The site on this target, a DUF2158 domain-containing protein from Hymenobacter montanus, posed a mixed chemical problem. Its strands carried several glutamates alongside a lysine and an arginine, while nearby loops and a short helix offered methionines and alanines. Covering such a surface means stripping water from charged groups, a cost that a binder has to repay through new interactions.

Target sequence: MTMFAVGDTVKLKSGSPVMTVAEVEGDEVVCIWFDKSQQNKQRFPAATLIKNKPRTGSSTIVPIRPPSRHSY

Starting antibody Fv: VH: EVQLVESGGGLVQPGGSLKLSCAASGFTISTRNVHWVRQASGKGLEWVGRISTKVMDYATAYAASMRGRLTISRDDSKNTAFLQMNSLKSDDTAMYYCVIRGGVGFSQWGQGTLVTVSS VL: DIVMTQSPLSLSVTPGEPASISCRSSQSLATANGISLLEWYLQKPGQSPQPLIYLASNRASGVPDRFSGSGSGTDFTLKIIRVEAEDAGTYYCMQILRLPYTFGQGTRLEIK

Co-folded model of the target and the binder:
Amino acid sequence: MTMFAVGDTVKLKSGSPVMTVAEVEGDEVVCIWFDKSQQNKQRFPAATLIKNKPRTGSSTIVPIRPPSRHSY
Amino acid sequence: EVQLVESGGGLVQPGGSLKLSCAASGFTISTRNVHWVRQASGKGLEWVGRISTKVMDYATAYAASMRGRLTISRDDSKNTAFLQMNSLKSDDTAMYYCVIRGGVGFSQWGQGTLVTVSS
Amino acid sequence: DIVMTQSPLSLSVTPGEPASISCRSSQSLATANGISLLEWYLQKPGQSPQPLIYLASNRASGVPDRFSGSGSGTDFTLKIIRVEAEDAGTYYCMQILRLPYTFGQGTRLEIK
Repeated sequence: MTMFAVGDTVKLKSGSPVMTVAEVEGDEVVCIWFDKSQQNKQRFPAATLIKNKPRTGSSTIVPIRPPSRHSY
Repeated sequence: EVQLVESGGGLVQPGGSLKLSCAASGFTISTRNVHWVRQASGKGLEWVGRISTKVMDYATAYAASMRGRLTISRDDSKNTAFLQMNSLKSDDTAMYYCVIRGGVGFSQWGQGTLVTVSS
Repeated sequence: DIVMTQSPLSLSVTPGEPASISCRSSQSLATANGISLLEWYLQKPGQSPQPLIYLASNRASGVPDRFSGSGSGTDFTLKIIRVEAEDAGTYYCMQILRLPYTFGQGTRLEIK
């Protein structure tokens, strides 16, 4: 809830396909995802969700930008 | 430069009907829930209802005191939401605001439109 | 419906002095994560309401740091460390845990 916005990609803390946040209302979050061309839409408690991170790297390091103390 | 402007208020008799409009400029409402909040003169704020987005099939919710007498709608191509009120009673007299939820609150309010229900 | 109760309903404060407004809910506003879904709004005379605090304790954009929110569960407080003339108006708490969203009855702040 505090950490989720419409358009975020998320998944269940227990594991799930990647889902997109469609609505945030109270402590509930509505997510959508596709399974074999079928749209699924489901309401989840915000506490069950975690933001999805890109598969590549834990930080976004641009090759020409020197990072903070993490890069060395 | 985000703005919401309500219109359509006025004087109606008990039992009458009125349709309010909420026109947005400076941003697109199609991805935002639109809420209506009212305030009787010298009184507090009362949530009236809301309409969700196309992804949520334009689902509506209404306060119990208003259920069956209101219809909230939207036309995203006109960047406008509407509040149709029927069977109006004198205690529906209030300033009516349309309100957009930002990420974490009612971030944008219109100036309000006054509805007076009086015989 | 969740009933929100504010106290005091009116207060008068000398500029530079603190103000404190209480808001109590008829049921807990805490989510499973311990975050309380409580907001504060200010309605200045002749204006539409404006956001002050979200999630009980976070200041909205542009809100001076003399405003602070605290509390959790059912008991919440809005504090103004040093009241200024521009702070006059009516303060509302609102719960967003479930529809219908409900407001407190308002606290009118006057500046002496």

All structures and outcomes here came from a structural model, so they are plausible predictions that no experiment has checked. Numbering is sequential along each chain, and residues without a heavy-chain or light-chain label belong to the target.

At the start, heavy-chain R50 and D57 formed salt bridges with target E25 and K41, respectively, and heavy-chain N33 and S52 hydrogen-bonded to target E23. The light chain lay against target M1 and the stretch from E25 to D27.

## Mutant 1: CDR-H2 and CDR-L1

Heavy-chain S52R + light-chain I35N replaced a serine hydrogen-bonded to target E23 and an isoleucine that grazed T2. The pair was expected to enhance affinity and was carried forward.

In a shifted pose, the arginine formed salt bridges with E23 and E25, despite lying near the like-charged target R43, and the asparagine rested against M1. Charge pairing probably helped, although this mutant did not separate the two mutations.

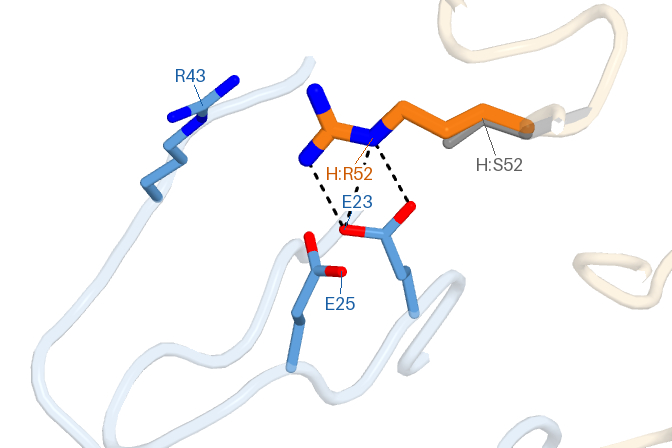
Heavy-chain S52R near target E23, E25 and R43, with the old side chain in gray, the new one in orange and target residues in blue. Dashes in these pictures mark polar contacts in a single prediction; the text counts only contacts that most of the models share.

## Mutant 2: the heavy-chain loops

In heavy-chain R32W + D57Y + G102L, the arginine had leaned on target V6, the aspartate had paired with K41, and the glycine had skimmed A5. The combination was predicted to be damaging and was dropped.

No reliable pose emerged. Losing a salt bridge and adding bulk were both plausible causes.

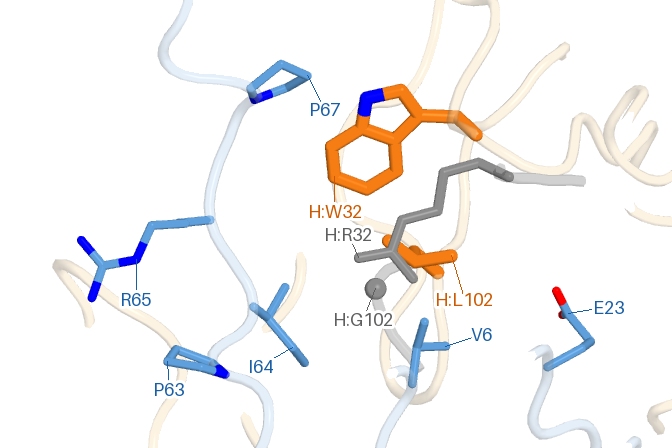
Heavy-chain R32W + G102L with target V6, E23, P63, I64, R65 and P67.

## Mutant 3: heavy-chain 52 and light-chain 35

Heavy-chain R52D + light-chain N35I changed the arginine bridging target E23 and E25 and the asparagine beside M1. This was expected to reduce affinity sharply, so neither mutation was kept.

The complex could not be modelled with confidence, but an aspartate facing those glutamates would probably turn attraction into repulsion.

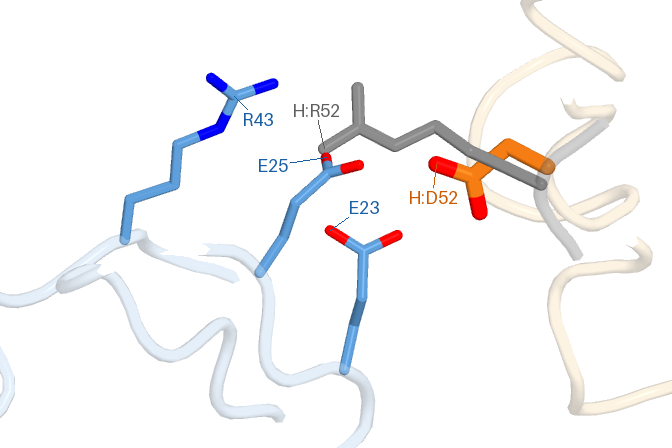
Heavy-chain R52D laid onto the earlier pose, with target E23, E25 and R43.

## Mutant 4: CDR-H3 and CDR-L3

Heavy-chain S107Q + light-chain I96A altered a serine with no consistent target contact and an isoleucine that only brushed G26. Predicted to be damaging, the mutant was set aside.

Its pose was uncertain, and the sparse original contacts did not explain the loss.

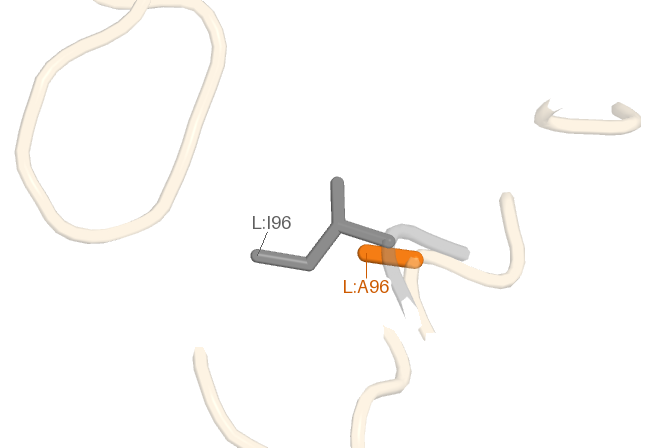
Light-chain I96A, with no target residue close enough to draw.

## Mutant 5: CDR-H3 and CDR-L1

Next came heavy-chain G102N + heavy-chain V104P + light-chain G34Y. The heavy-chain glycine had grazed target A5, the valine had rested on M3, and the light-chain glycine had no steady partner. The set was predicted to be advantageous and joined the best design so far.

The tyrosine lay across M1, D27 and A46, while the new asparagine and proline only skimmed V6 and M3. As the pose moved, light-chain N33 gained a hydrogen bond to the target T2 backbone and contact with A46, and heavy-chain V55 reached target A22. Broader coverage by CDR-L1 was a likely contributor, though the heavy-chain mutations may also have mattered.

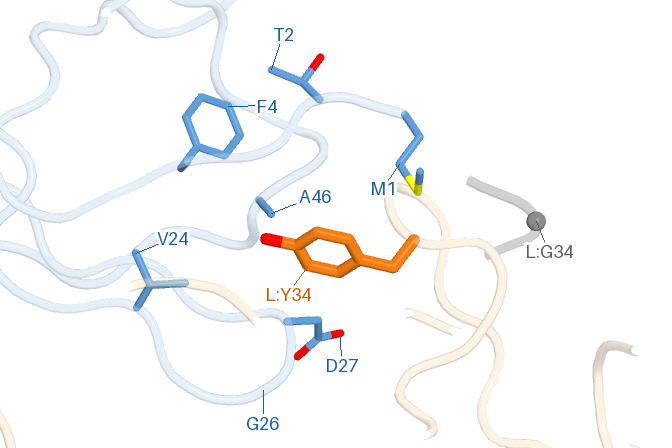
Light-chain G34Y among target residues including M1, T2, D27 and A46.

## Mutant 6: light-chain 55

Light-chain L55Q put an amide in place of a leucine nestled against target M1 and M3. It was expected to reduce affinity, and the leucine stayed.

The glutamine kept only the M3 contact. In the altered pose, light-chain Y34 also lost target M1, and heavy-chain N33 lost a hydrogen bond to target E25. The methionines probably suited a nonpolar neighbor better.

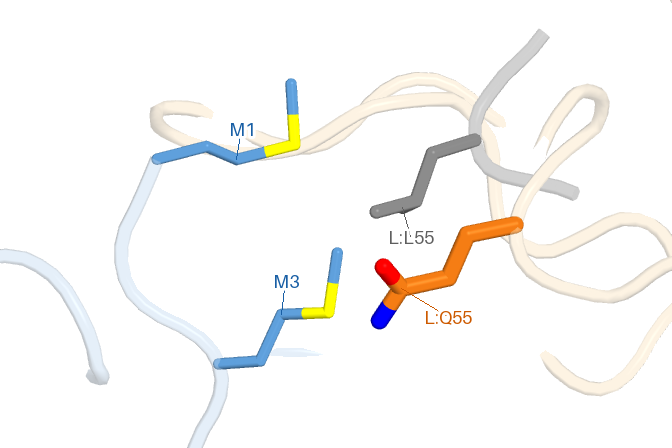
Light-chain L55Q beside target M1 and M3.

## Mutant 7: heavy-chain 33

Heavy-chain N33L removed an asparagine that hydrogen-bonded to target E23 and E25 and also lay against E23. This single mutation was expected to enhance affinity greatly, and it was retained.

The leucine fitted against both glutamates, and the pose adjusted so that heavy-chain T53 gained close contact and hydrogen bonds with target E23, including a backbone bond. Glutamate has a nonpolar stem as well as a charged tip. The leucine may have covered the stems while neighboring residues satisfied the carboxylates, making the asparagine's bonds dispensable.

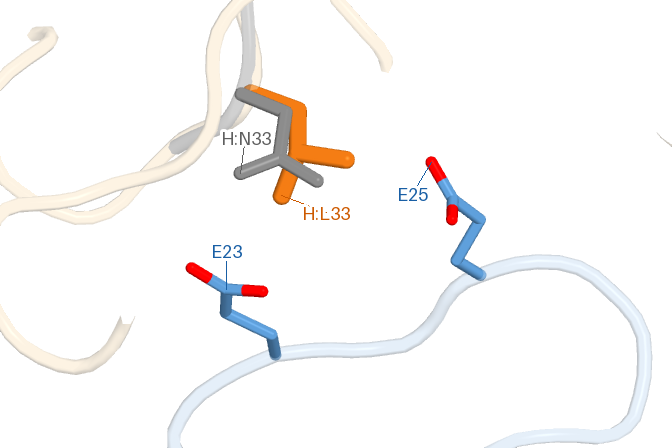
Heavy-chain N33L beside target E23 and E25.

## Mutant 8: heavy-chain 52

Heavy-chain R52G deleted a side chain that by now formed salt bridges with target E23, E25 and E28, while still sitting close to R43. The change was predicted to be severely damaging and was discarded.

No dependable pose remained. As a lone mutation, it gave the cleanest evidence for the arginine's importance, suggesting that attraction to the glutamates outweighed repulsion from R43.

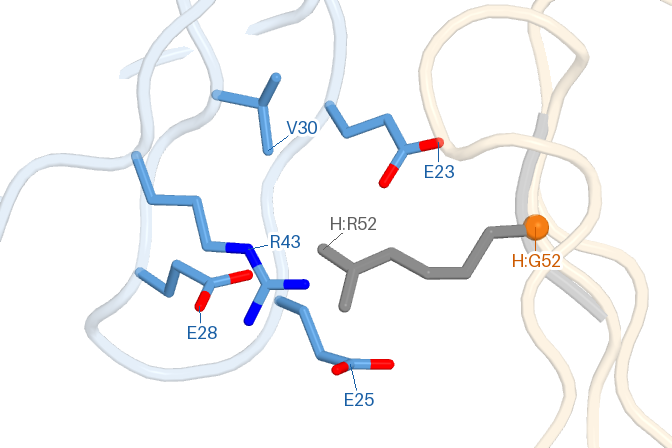
Heavy-chain R52G laid onto the earlier pose, with target E23, E25, E28, V30 and R43.

## Mutant 9: CDR-H1 and CDR-L1

Heavy-chain T31M + heavy-chain L33E + light-chain L37Q replaced a threonine that brushed target V6 and A22, the leucine over E23 and E25, and a leucine against G26. Together they were expected to reduce affinity substantially, and none was kept.

The binding geometry was unresolved. A new carboxylate among the target's glutamates was the most obvious suspect, though it was not tested alone.

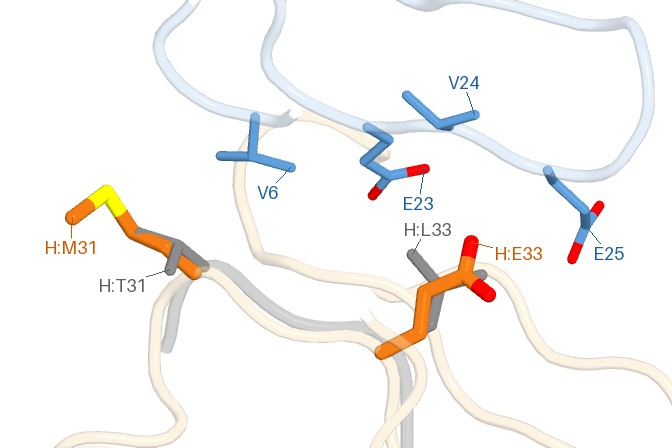
Heavy-chain L33E + T31M laid onto the earlier pose, with target V6, E23, V24 and E25.

## Mutant 10: heavy-chain 52 and 53

Heavy-chain R52K + T53I exchanged the arginine spanning the glutamate cluster and the threonine hydrogen-bonded to target E23. The pair was predicted to be highly damaging and went no further.

There was no trustworthy pose to inspect. Lysine keeps the charge but lacks arginine's broad, flat array of hydrogen-bond donors, and isoleucine lacks threonine's hydroxyl. Either difference could have been responsible.

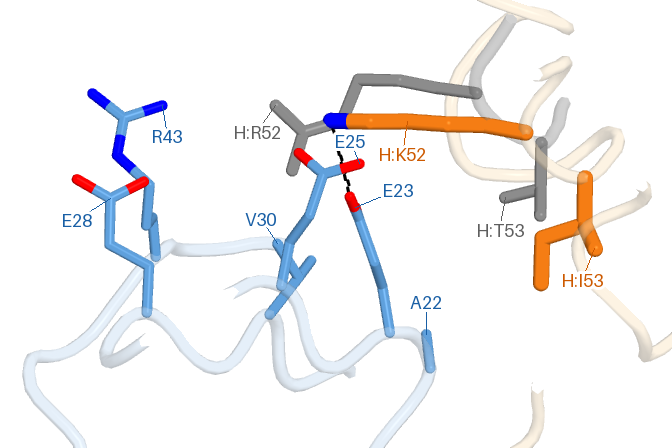
Heavy-chain R52K + T53I with target A22, E23, E25, E28, V30 and R43.

## Mutant 11: light-chain 33

Light-chain N33I replaced an asparagine that hydrogen-bonded to the target T2 backbone and sat against A46 and A47. The mutation was expected to reduce affinity markedly, so the asparagine remained.

Isoleucine preserved the alanine contacts but not the hydrogen bond, and light-chain T31 lost its bond to target D27 as well. Nonpolar contact alone apparently could not replace the polar anchoring of this loop.

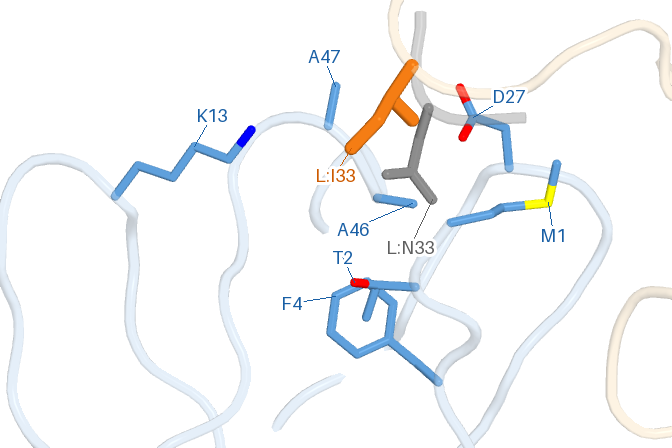
Light-chain N33I among target residues including T2, D27, A46 and A47.

## Mutant 12: light-chain 34 and 35

Light-chain Y34G + N35I restored the starting residues in place of the tyrosine covering target M1, D27 and A46 and an asparagine that now only grazed M1. The reversion was predicted to be damaging and was not adopted.

The isoleucine settled against M1, but the glycine made no lasting contact. With the pose displaced, light-chain T31 and N33 lost their hydrogen bonds to the target. The tyrosine may have supported its neighbors' interactions besides supplying its own.

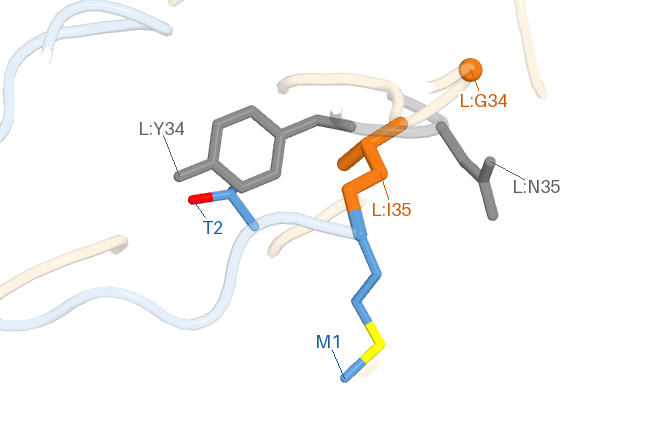
Light-chain Y34G + N35I near target M1 and T2.

## Mutant 13: heavy-chain 33 and light-chain 32

Heavy-chain L33K + light-chain A32V changed the leucine lying on target E23 and E25 and an alanine at the edge of A47. This mutant was expected to reduce affinity greatly and was rejected.

Its new contacts looked attractive: the lysine formed a salt bridge with E25 and a hydrogen bond to the V24 backbone, and the valine pressed against A47. However, the pose shifted and light-chain T31 lost its hold on target D27. The contacts did not readily explain so large a loss, although the cost of dehydrating a lysine may have contributed.

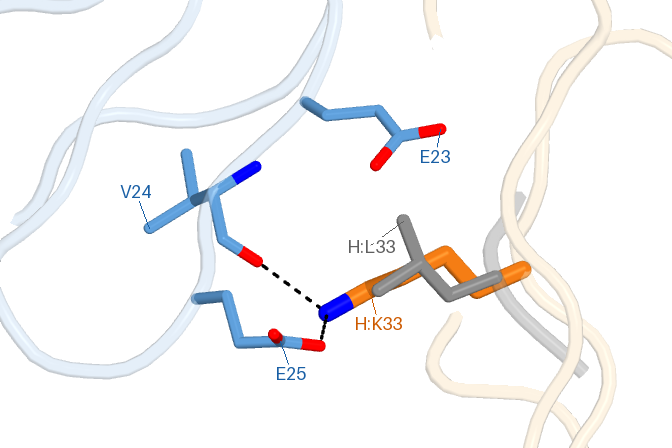
Heavy-chain L33K beside target E23, V24 and E25.

## Mutant 14: light-chain 35 and 37

In light-chain N35V + L37I, the asparagine had lightly touched target M1 and the leucine had rested on G26. The pair was predicted to be damaging, leaving the best design so far unchanged.

The valine and isoleucine made only glancing contact with those partners. Light-chain Y101 gained a hydrogen bond to target E25, while light-chain T31 lost its own to target D27. Branching close to the backbone may have fitted this loop less well.

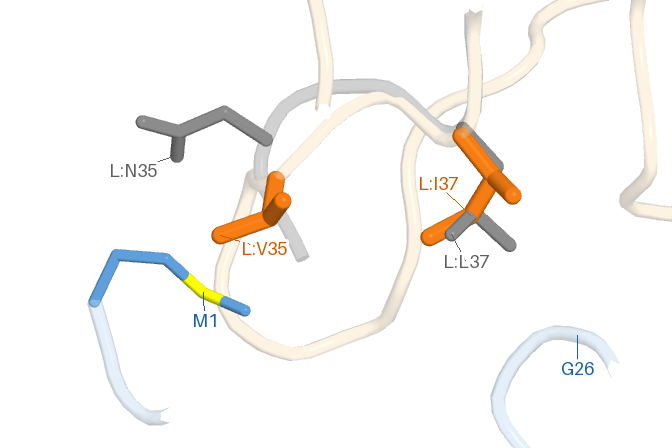
Light-chain N35V + L37I near target M1 and G26.

## Mutant 15: CDR-H1, CDR-L1 and CDR-L3

Heavy-chain L33W + light-chain Y34S + light-chain L99K replaced the leucine on target E23 and E25, the tyrosine across M1, D27 and A46, and a leucine that skimmed E25. The set was predicted to be strongly damaging and was abandoned.

The antibody could not be placed reliably. Tryptophan may have crowded the glutamates, and serine offered much less surface than tyrosine, but the effects could not be separated.

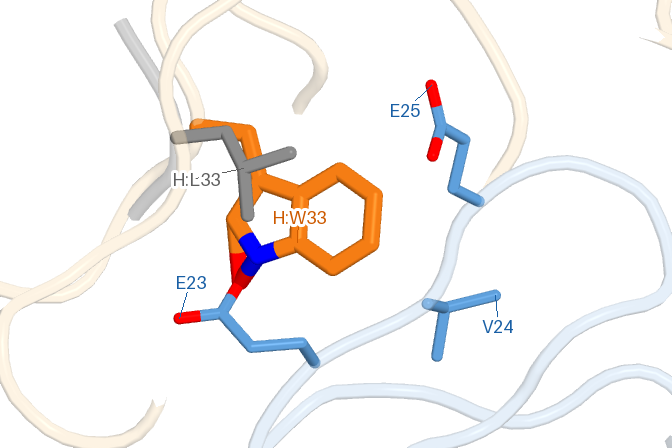
Heavy-chain L33W with target E23, V24 and E25.

## Mutant 16: heavy-chain 50 and light-chain 101

Heavy-chain R50K + light-chain Y101Q swapped an arginine paired with target E25 and a tyrosine that brushed E25 and G26. The mutations were expected to reduce affinity and were not carried forward.

The lysine maintained the salt bridge in a shifted pose, whereas the glutamine had no steady target partner. Since the charge pair survived, the shape of the arginine or the tyrosine ring probably mattered.

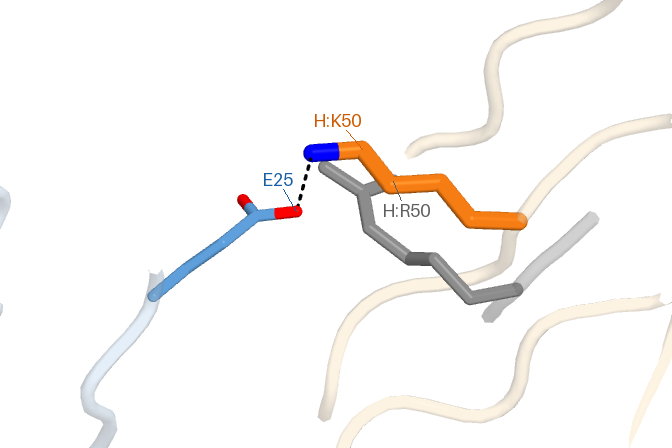
Heavy-chain R50K beside target E25.

## Mutant 17: CDR-H2, CDR-L1 and CDR-L2

Heavy-chain R52S + light-chain Y34G + light-chain N58Y changed the arginine bridging target E23, E25 and E28, the tyrosine on M1, D27 and A46, and an asparagine without a regular target contact. The combination was predicted to be very damaging and was dropped.

The serine hydrogen-bonded only to E23, the glycine lost contact, and heavy-chain T53 gave up part of its grip on target E23. The new tyrosine reached M1, but apparently could not make up for those losses.

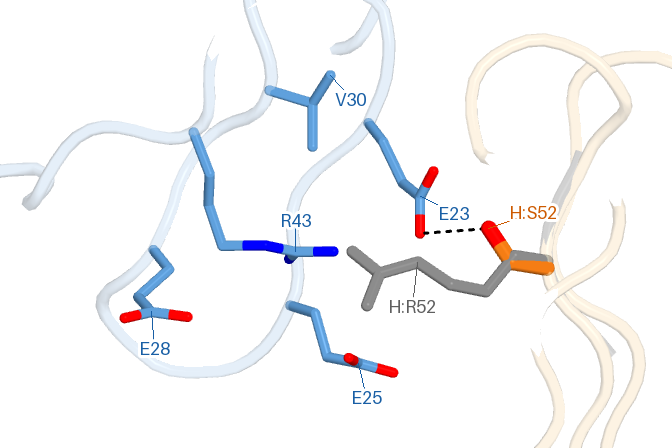
Heavy-chain R52S with target E23, E25, E28, V30 and R43.

## The resulting design

The best design overall was mutant 7, carrying heavy-chain N33L + S52R + G102N + V104P and light-chain G34Y + I35N. Together these were expected to enhance affinity greatly over the start, and the interface was modelled with confidence.

Final sequence: VH: EVQLVESGGGLVQPGGSLKLSCAASGFTISTRLVHWVRQASGKGLEWVGRIRTKVMDYATAYAASMRGRLTISRDDSKNTAFLQMNSLKSDDTAMYYCVIRNGPGFSQWGQGTLVTVSS VL: DIVMTQSPLSLSVTPGEPASISCRSSQSLATANYNSLLEWYLQKPGQSPQPLIYLASNRASGVPDRFSGSGSGTDFTLKIIRVEAEDAGTYYCMQILRLPYTFGQGTRLEIK

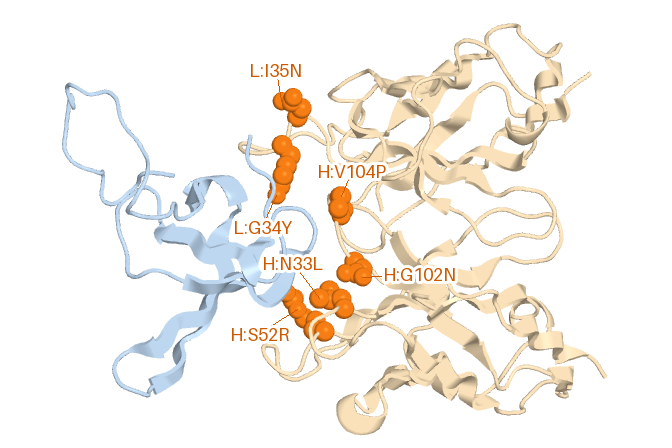
The whole final complex, with the target in pale blue, the binder in pale orange and side chains that differ from the start as orange spheres.

At the target's acidic patch of E23, E25 and E28, the predictions favored arginines at heavy-chain 50 and 52, a hydrogen-bonding threonine at heavy-chain 53, and a medium-sized nonpolar leucine at heavy-chain 33. Beside them, heavy-chain V55 and M56 added nonpolar contact, and heavy-chain D57 paired with target K41.

Around the target's N-terminus, G26, D27 and the helix alanines, they favored hydrogen bonds from light-chain T31 and N33, an aromatic ring at light-chain 34, and leucines at light-chain 37 and 55.

The clearest things to avoid, each predicted from a single mutation, were removing the heavy-chain 52 side chain, making light-chain 33 nonpolar, and making light-chain 55 polar. Combined mutants argued less directly against acidic residues facing the glutamates, charged or very bulky residues at heavy-chain 33, and lysine as a stand-in for either arginine.